Scientist: The target is a DUF3024 domain-containing protein from an unclassified Shewanella, possibly just one domain of it.

Target sequence: MAISEFEIKRCEKELDKFIDEHRPPVHVRDQLDISYQIENQSVVLFEIRANFRNPSEKLDIPIAKATYVKTQKVWKIYWQKSDLKWHVYEPVATVKHLEDFLNVVGQNEYDCFFS

Starting minibinder sequence: DEEAVEEQIAVLERKLAETTDPAKRAMYEERIRKFREKGPAFAEAVQGMTAEEIMKKALEFFAPPNPPEMVTQAWRLVQKILRKRAQ

The two are predicted to dock like this:
Amino acid sequence: MAISEFEIKRCEKELDKFIDEHRPPVHVRDQLDISYQIENQSVVLFEIRANFRNPSEKLDIPIAKATYVKTQKVWKIYWQKSDLKWHVYEPVATVKHLEDFLNVVGQNEYDCFFS
Amino acid sequence: DEEAVEEQIAVLERKLAETTDPAKRAMYEERIRKFREKGPAFAEAVQGMTAEEIMKKALEFFAPPNPPEMVTQAWRLVQKILRKRAQ
């Protein structure tokens, strides 16, 4: 039996935990928060920022992306540079488990995430 | 905590060096100035505090009532403090 390639409920549980552990305190969440989206075989982490001129308007700023490669059974990790394009995260280009991706982002060792 | 402040200043200095837009350069210079001026007192003030308490202090020290972009920068500093304490 192959491990389920993409278990959405399992991913959501891990992602919800990451959000709870890394989101800013409640008193600033209307101005700054984090969230995720699961799309196809990718997980995207993003920061939600209020627009200063129109605070009811929120902007989704990408932080990191992981794309599952079924044939290799790994997640490829991407980050968004100042050119606003996705680039492979070369310090750790692939990991086996989604939790490893989340740990890499949380450690933010080279300040590539959360720009 | 002082190390986290210095690291965040270094991040801002790299961003300033990469930026040519005069308005953005002025923004980074002001952020750097605030962190340098108030950073040591802030680092001492937040010893032993929780993330929520540190963020409230960061807003008091660095974010006047109406600059939403300083909320982001204050949180980046809090994130660095919390990560270093976990190490």
């Amino acid at each position: 039996m192959a491990i389920s390639e993409f278990e959405i409920k399992r991913c959501e549980k891990e992602l919800d935990k990451f959000i709870d552990e890394h989101r800013p305190p409640v008193h600033v969440r209307d101005q700054l928060d984090i969230s995720y989206q699961i799309e196809n075989q990718s997980v995207v982490l993003f920061e939600i920022r209020a627009n200063f001129r129109n605070p009811s308007e929120k902007l989704d700023i990408p932080i990191a992306k992981a794309t599952y490669v079924k044939t290799q059974k790994v997640w490829k990790i991407y980050w968004q540079k100042s050119d606003l394009k996705w680039h492979v995260y070369e310090p750790v280009a692939t990991v086996k488990h989604l939790e490893d991706f989340l740990n890499v982002v949380g450690q933010n060792e080279y300040d590539c995430f959360f720009s | 905590d002082e190390e986290a402040v210095e690291e965040q200043i270094a991040v801002l200095e790299r961003k300033l060096a990469e930026t040519t837009d005069p308005a953005k350069r002025a923004m980074y210079e002001e952020r750097i100035r605030k962190f340098r001026e108030k950073g040591p007192a802030f680092a001492e003030a937040v010893q032993g505090m929780t993330a929520e308490e540190i963020m409230k202090k960061a807003l008091e020290f660095f974010a006047p009532p109406n600059p939403p972009e300083m909320v982001t920068q204050a949180w980046r500093l809090v994130q660095k403090i919390l990560r270093k304490r976990a190490q």

Colleague: Every structure and outcome here is a computed prediction, with no laboratory measurement behind it.

Scientist: The first candidate changes the binder's fourth helix, with tyrosine in place of both Pro68 and Thr72, and asparagine in place of Lys80. Pro68 rests on target Phe52, Thr72 grazes target Leu32, Glu47 and Arg49, and Lys80 forms a salt bridge with target Asp111. What does this do to affinity?

Colleague: Reduces it, by prediction, and the binder has no reliable placement. The tyrosines may crowd the interface, and asparagine cannot form a salt bridge, but these effects can't be separated. The starting design remains the parent, meaning the best so far.

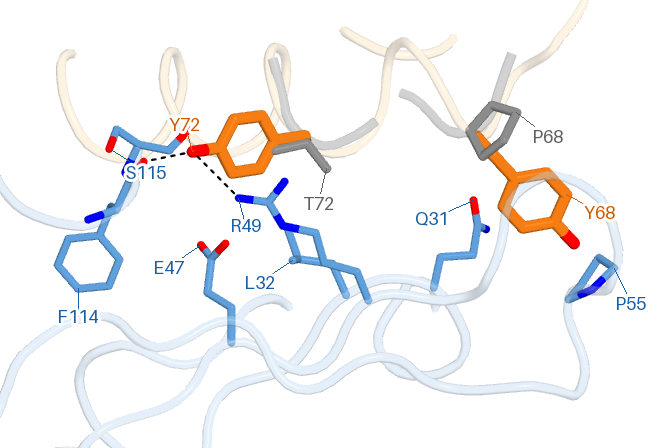
Tyrosines at binder positions 68 and 72 near target Leu32, Glu47 and Arg49, with old side chains gray, new ones orange and target residues blue. Only one of the repeated predictions is pictured each time, with dashes for its possible hydrogen bonds; the text counts only contacts that most of the models share.

Scientist: Take tyrosine in place of Glu52, leucine in place of Pro68 and serine in place of Arg83. The old residues lie against target Pro25, Phe52 and Gln107, respectively. Does this make the binder less effective?

Colleague: Yes, it is predicted to be far less effective. No convincing complex emerges, so there are no contacts to show which substitution is responsible.

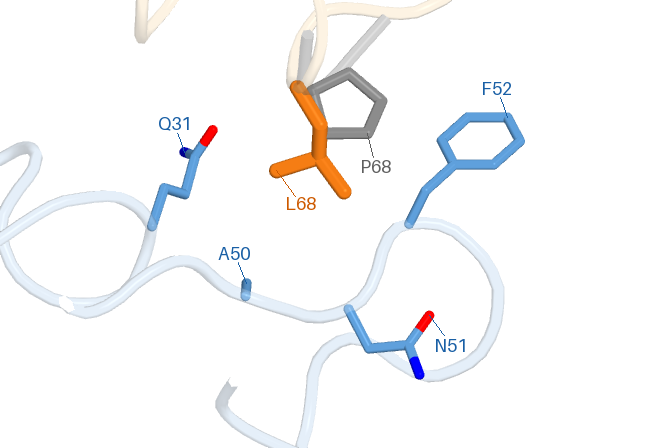
Leucine in place of binder Pro68, with target Ala50, Asn51 and Phe52.

Scientist: Binder Arg76 forms a salt bridge with target Glu47, lies against target Phe114 and hydrogen-bonds to its backbone, but also sits near the positive target Arg49. Would histidine in place of Arg76 outcompete the parent?

Colleague: Plausibly not; the models look evenly matched, so the parent stays. His76 hydrogen-bonds to Glu47, keeps both Phe114 interactions and touches target Ser115. Giving up the salt bridge may be offset by escaping the repulsion from Arg49.

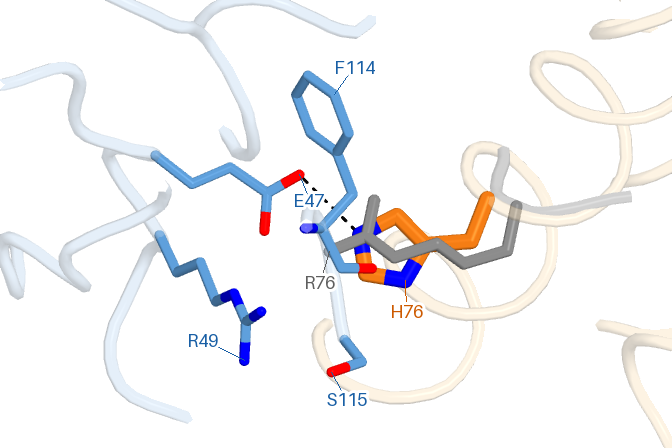
Histidine in place of binder Arg76, with target Glu47, Arg49, Phe114 and Ser115.

Scientist: Now combine histidine in place of Arg76 with tryptophan in place of Pro68, beside target Phe52, and alanine in place of Val71, which brushes target Val28, Gln31 and Leu32. Gain, loss or no change?

Colleague: A predicted loss, with the binding arrangement uncertain. Histidine alone is tolerated, so suspicion falls on the bulky tryptophan, the smaller alanine or both.

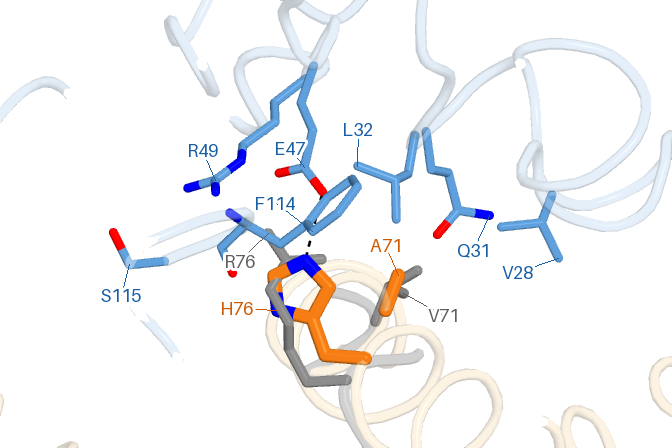
Histidine at binder position 76 and alanine at 71, with target Val28, Leu32, Glu47 and Phe114.

Scientist: Consider arginine in place of Val11, threonine in place of Val71 and alanine in place of Arg76. Val11, in the first helix, just reaches target Asp111, Val71 skims target Val28, Gln31 and Leu32, and Arg76 holds target Glu47 and Phe114. Is binding left intact?

Colleague: No, predicted binding is badly impaired, and the binder finds no definite position. Alanine has no side-chain hydrogen bonds to offer, which could matter, though the other substitutions may share the blame.

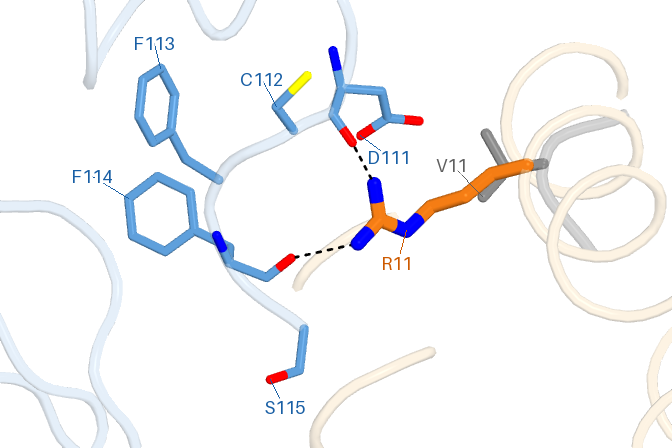
Arginine in place of binder Val11, with target Asp111, Phe114 and Ser115.

Scientist: This candidate has glutamate in place of Arg14, arginine in place of Lys56 and valine in place of Thr72. Arg14 pairs with target Asp111, Lys56 leans on target His27, and Thr72 lightly meets target Leu32, Glu47 and Arg49. Is the grip weaker or stronger?

Colleague: Weaker, in the model. Arg56 keeps the His27 contact and Val72 settles against Leu32 and Arg49, but Glu14 has no lasting partner. Replacing a salt bridge with a negative charge near Asp111 is the likeliest cost.

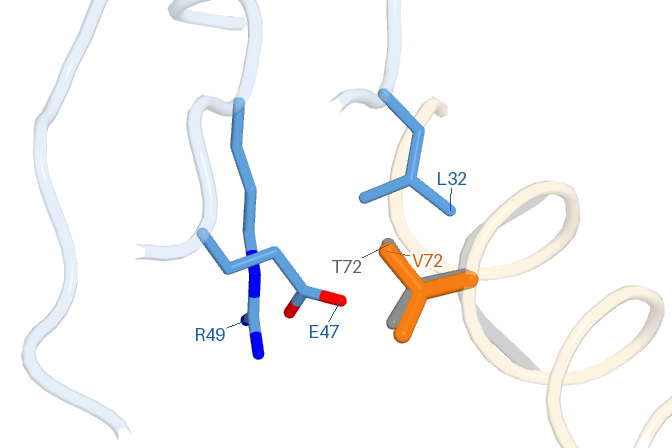
Valine in place of binder Thr72, with target Leu32, Glu47 and Arg49.

Scientist: What happens to affinity with asparagine in place of Arg14, glutamine in place of Arg76 and phenylalanine in place of Gln79? The arginines pair with target Asp111 and Glu47, respectively, and Gln79 grazes target Phe114.

Colleague: Predicted affinity falls sharply, leaving no trustworthy structure. Removing both arginines' salt bridges may be too much, and the phenylalanine's own effect is unknown.

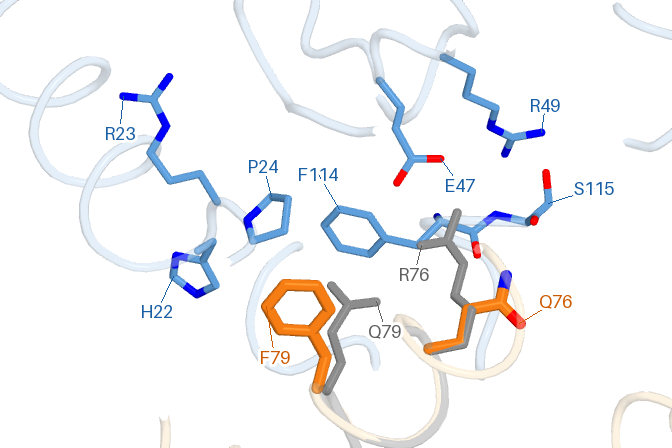
Glutamine at binder position 76 and phenylalanine at 79, laid onto the parent's pose near target His22, Glu47 and Phe114.

Scientist: Try isoleucine in place of Val11, phenylalanine in place of Asn66 and asparagine in place of Arg76. Val11 brushes target Asp111, Asn66 lies in a loop against target Phe52, and Arg76 engages target Glu47 and Phe114. Is this binder less effective?

Colleague: Yes, it is expected to bind less well, and its placement is unclear. Asparagine may be too short to span Glu47 and Phe114, but it is not tested alone.

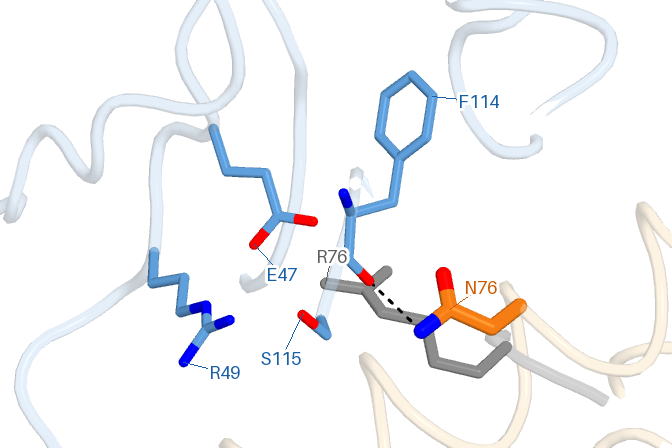
Asparagine in place of binder Arg76, with target Glu47, Arg49 and Phe114.

Scientist: Suppose we have valine in place of Thr72, histidine in place of Arg76 and arginine in place of Lys80. The old residues respectively skim target Leu32, Glu47 and Arg49, hold target Glu47 and Phe114, and pair with target Asp111. Would this outcompete the parent?

Colleague: Yes, the prediction suggests so, and it becomes the parent. Val72 nestles against Leu32 and Arg49, His76 hydrogen-bonds to Glu47 and the Phe114 backbone, and Arg80 keeps the salt bridge. Valine is threonine's size without the hydroxyl, which should suit a greasy neighbor like leucine. Still, the gain belongs to the set.

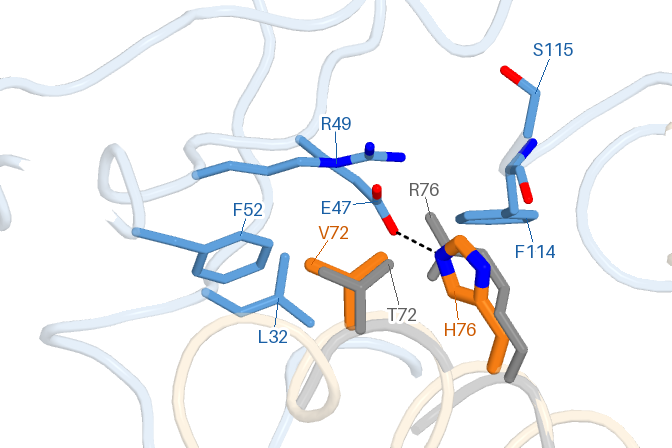
Histidine at binder position 76 and valine at 72, with target Leu32, Glu47, Arg49 and Phe114.

Scientist: On that parent, put arginine in place of Lys56, aspartate in place of Glu69 and proline in place of Arg80. Lys56 rests on target His27, Glu69 just reaches target Phe52, and Arg80 pairs with target Asp111. Gain, loss or no change?

Colleague: A large predicted loss, with no dependable docking. Proline is the main suspect, since it removes the charge and, lacking a backbone amide hydrogen, tends to break helices.

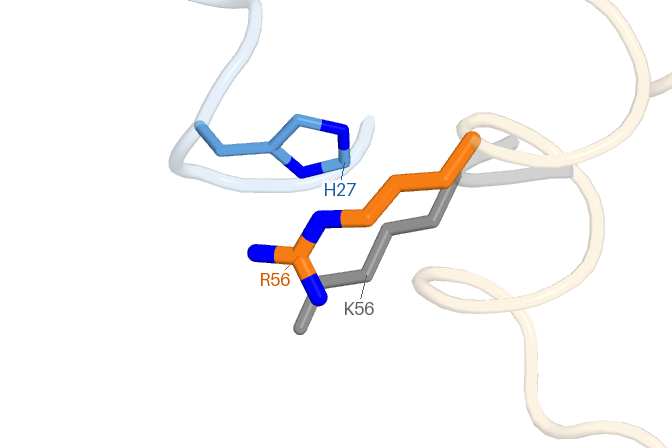
Arginine in place of binder Lys56, with target His27.

Scientist: Does binding survive asparagine in place of Lys56, threonine in place of Val72 and serine in place of Arg83? Lys56 touches target His27, Val72 meets target Leu32 and Arg49, and Arg83 lies along target Gln107, hydrogen-bonding to its backbone.

Colleague: Yes, predicted binding is essentially untouched, and the parent stays. Thr72 keeps only Arg49, Ser83 loses its hold, and binder Met55 leaves His27. New hydrogen bonds, from Asn56 to His27 and from binder Gln79 to the backbone of target His22, may compensate.

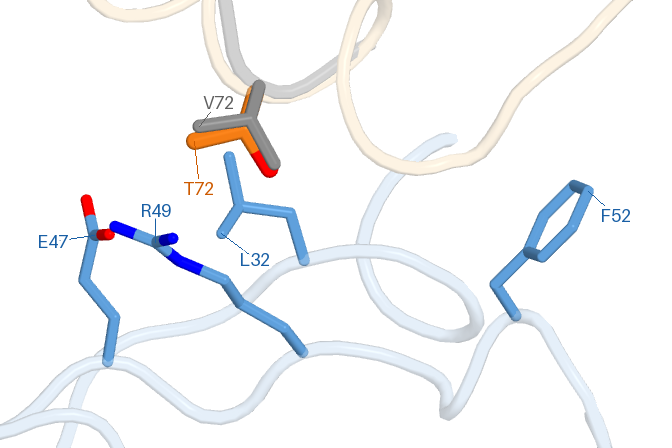
Threonine in place of binder Val72, with target Leu32, Glu47 and Arg49.

Scientist: Does tryptophan in place of Val72, against target Leu32 and Arg49, weaken or strengthen the grip?

Colleague: The model says it weakens it. Tryptophan touches the same residues, so the contacts don't explain the drop. Perhaps this spot suits compact side chains such as valine and threonine.

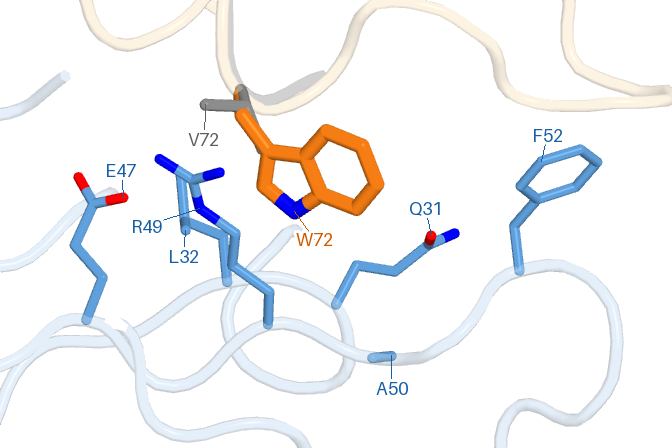
Tryptophan in place of binder Val72, with target Leu32, Arg49 and Phe52.

Scientist: What does tyrosine in place of Arg80, the partner of target Asp111, do to affinity?

Colleague: Reduces it greatly, by prediction, and the complex becomes uncertain. Tyrosine has no positive charge to offer the aspartate, so this lone substitution suggests the salt bridge matters.

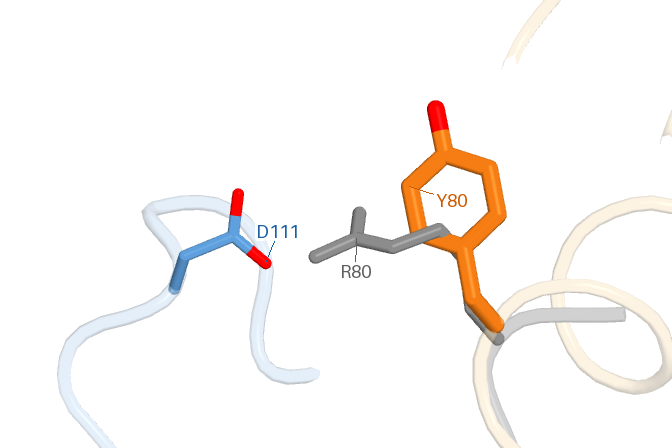
Tyrosine in place of binder Arg80, with target Asp111.

Scientist: And lysine in place of Arg80, facing that same target Asp111? Is the binder less effective?

Colleague: Yes, as modelled. Lys80 still forms the salt bridge and binder His76 picks up target Ser115, but binder Arg14 loses its own bridge to Asp111. Charge alone seems insufficient. Arginine's longer reach and broad guanidinium group may support a better arrangement around the aspartate.

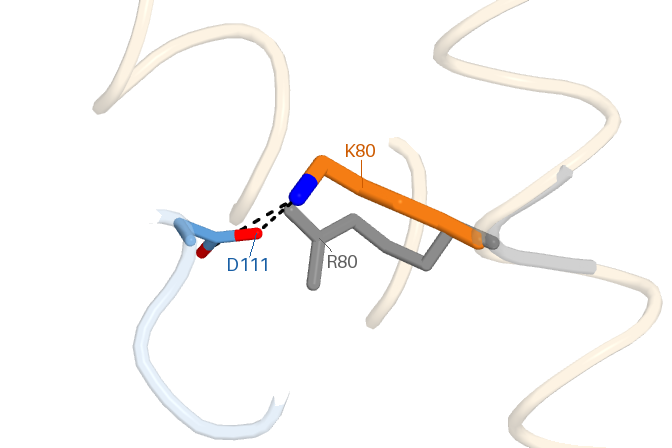
Lysine in place of binder Arg80, with target Asp111.

Scientist: Take glutamate in place of Ala23, alanine in place of Lys56 and lysine in place of Arg80. Ala23, in the second helix, has no regular partner, while the others meet target His27 and Asp111, respectively. Would this outcompete the parent?

Colleague: No, it is predicted to lose. Glu23 only grazes target Arg53, binder Ala56 and Met55 are both off His27, and binder Val71 slips from target Gln31. Lys80 keeps its bridge, but binder Arg14 again loses Asp111. Lysine alone already sets the design back, so the others' share is unclear.

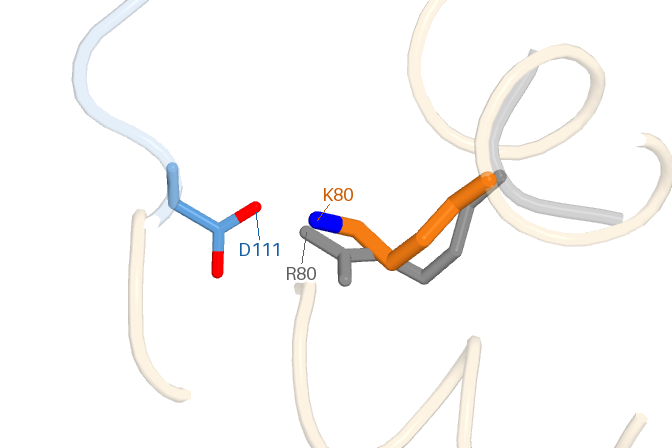
Lysine in place of binder Arg80, beside target Asp111.

Scientist: Now alanine in place of Glu52, glutamate in place of Val71 and lysine in place of Arg83, which contact target Pro25, Gln31 and Gln107, respectively. Gain, loss or no change?

Colleague: A heavy computed loss, without a credible bound structure. Glu71 would bring a charge near the nonpolar target Val28 and Leu32, and Ala52 offers Pro25 less surface. Either could contribute.

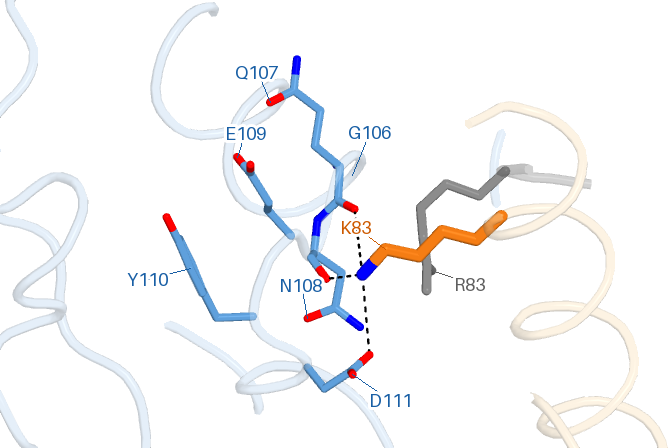
Lysine in place of binder Arg83, with target Gln107, Asn108 and Asp111.

Scientist: Consider glutamate in place of Ala23, and glycine in place of both Pro64 and Pro67 in the loop before the fourth helix. None of these has a persistent target contact. Is binding left intact?

Colleague: Yes, and predicted binding improves, making this the parent. None of the new residues holds the target either. Binder His76 gains target Ser115 while binder Trp75 loses target Arg23, which hardly explains the result. A more flexible loop might let the helix seat better, but that is a guess.

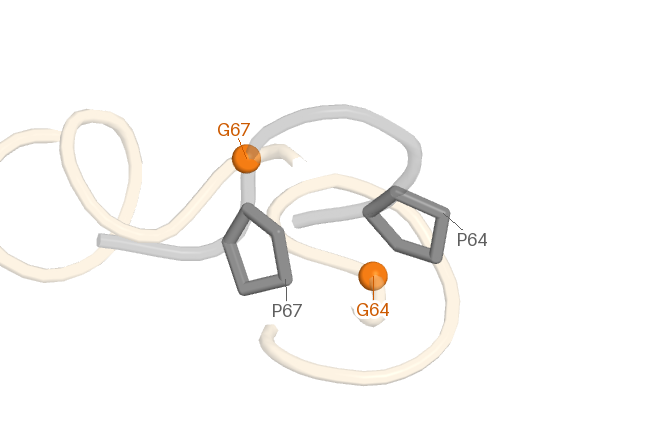
Glycines in place of binder Pro64 and Pro67, with no target residue close enough to draw.

Scientist: Binder Gln79 now brushes target His22 and Phe114. Does methionine in place of Gln79 weaken or strengthen the grip?

Colleague: It strengthens the predicted grip, and is carried forward. Met79 lies against Phe114, where a flexible, nonpolar side chain probably suits the aromatic ring better than an amide does. Elsewhere, binder Glu23 forms a salt bridge with target Arg53, binder Pro68 meets target Ala50, and binder Lys15 rests on target Ser115 as His76 leaves it.

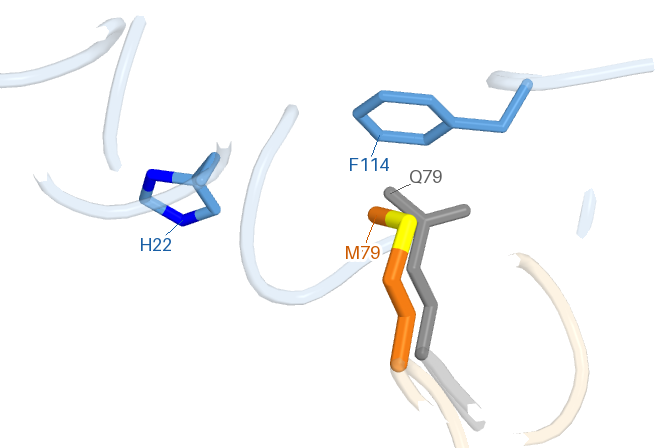
Methionine in place of binder Gln79, with target His22 and Phe114.

Scientist: What happens to affinity with glutamine in place of Glu2, glutamate in place of Gln47 and alanine in place of Lys56? Of these binder residues, only Lys56 has a consistent partner, target His27.

Colleague: Predicted affinity drops. Binder Glu69 gains target Phe52, but Ala56 and binder Met55 lose His27, binder Pro68 leaves target Ala50, and binder Val71 leaves target Val28. Alanine is probably too short to hold this edge, although the charge changes could also contribute.

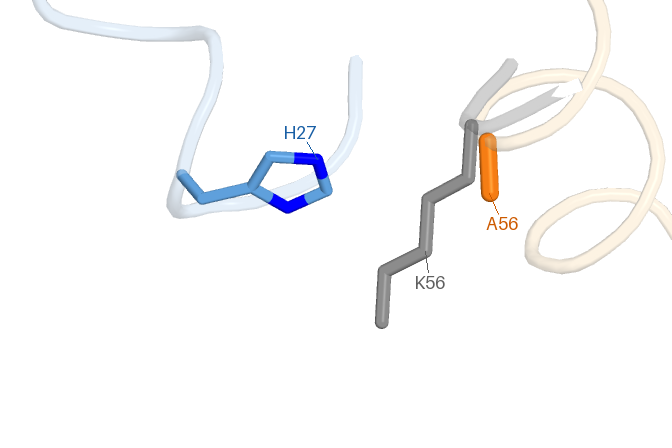
Alanine in place of binder Lys56, with target His27.

Scientist: Which design comes out best overall?

Colleague: The parent that introduces Met79, which also carries Glu23, Gly64, Gly67, Val72, His76 and Arg80. It is predicted to bind far better than the starting design, with a confidently modelled interface.

Its sequence: DEEAVEEQIAVLERKLAETTDPEKRAMYEERIRKFREKGPAFAEAVQGMTAEEIMKKALEFFAGPNGPEMVVQAWHLVMRILRKRAQ

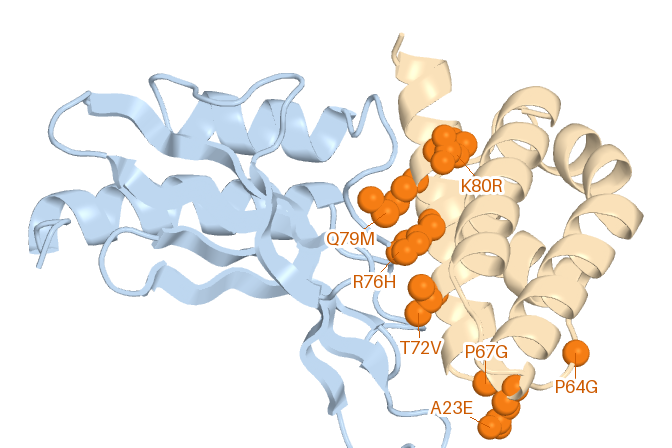
The whole final complex, with the target pale blue, the binder pale orange and side chains that differ from the start as orange spheres.

Scientist: So what does this target want from a binder?

Colleague: The predictions favor an interface carried mainly by the binder's fourth helix. The best evidence, from single substitutions, is for arginine at 80 facing target Asp111, methionine at 79 against target Phe114, and a compact residue at 72 beside target Leu32 and Arg49. At 76, histidine and arginine do about equally well, each engaging target Glu47 and the Phe114 backbone.

The models also retain nonpolar packing from binder Pro68 on target Ala50 and Phe52, Val71 on target Val28 and Gln31, and Trp75 across target Arg23, Pro24, Pro25 and Leu32. Binder Glu52, Met55 and Lys56 cover the target stretch from Pro25 to Val28, and binder Glu23 pairs with target Arg53. Trp75 and Met55 are never varied, so their importance is inferred from contacts alone.

The predictions disfavor tryptophan at binder position 72, and tyrosine or even lysine at 80. On weaker evidence, from combined substitutions, they also argue against proline at 80, larger residues at 68, replacing Val71, removing the positive charge at 14, and alanine at 56.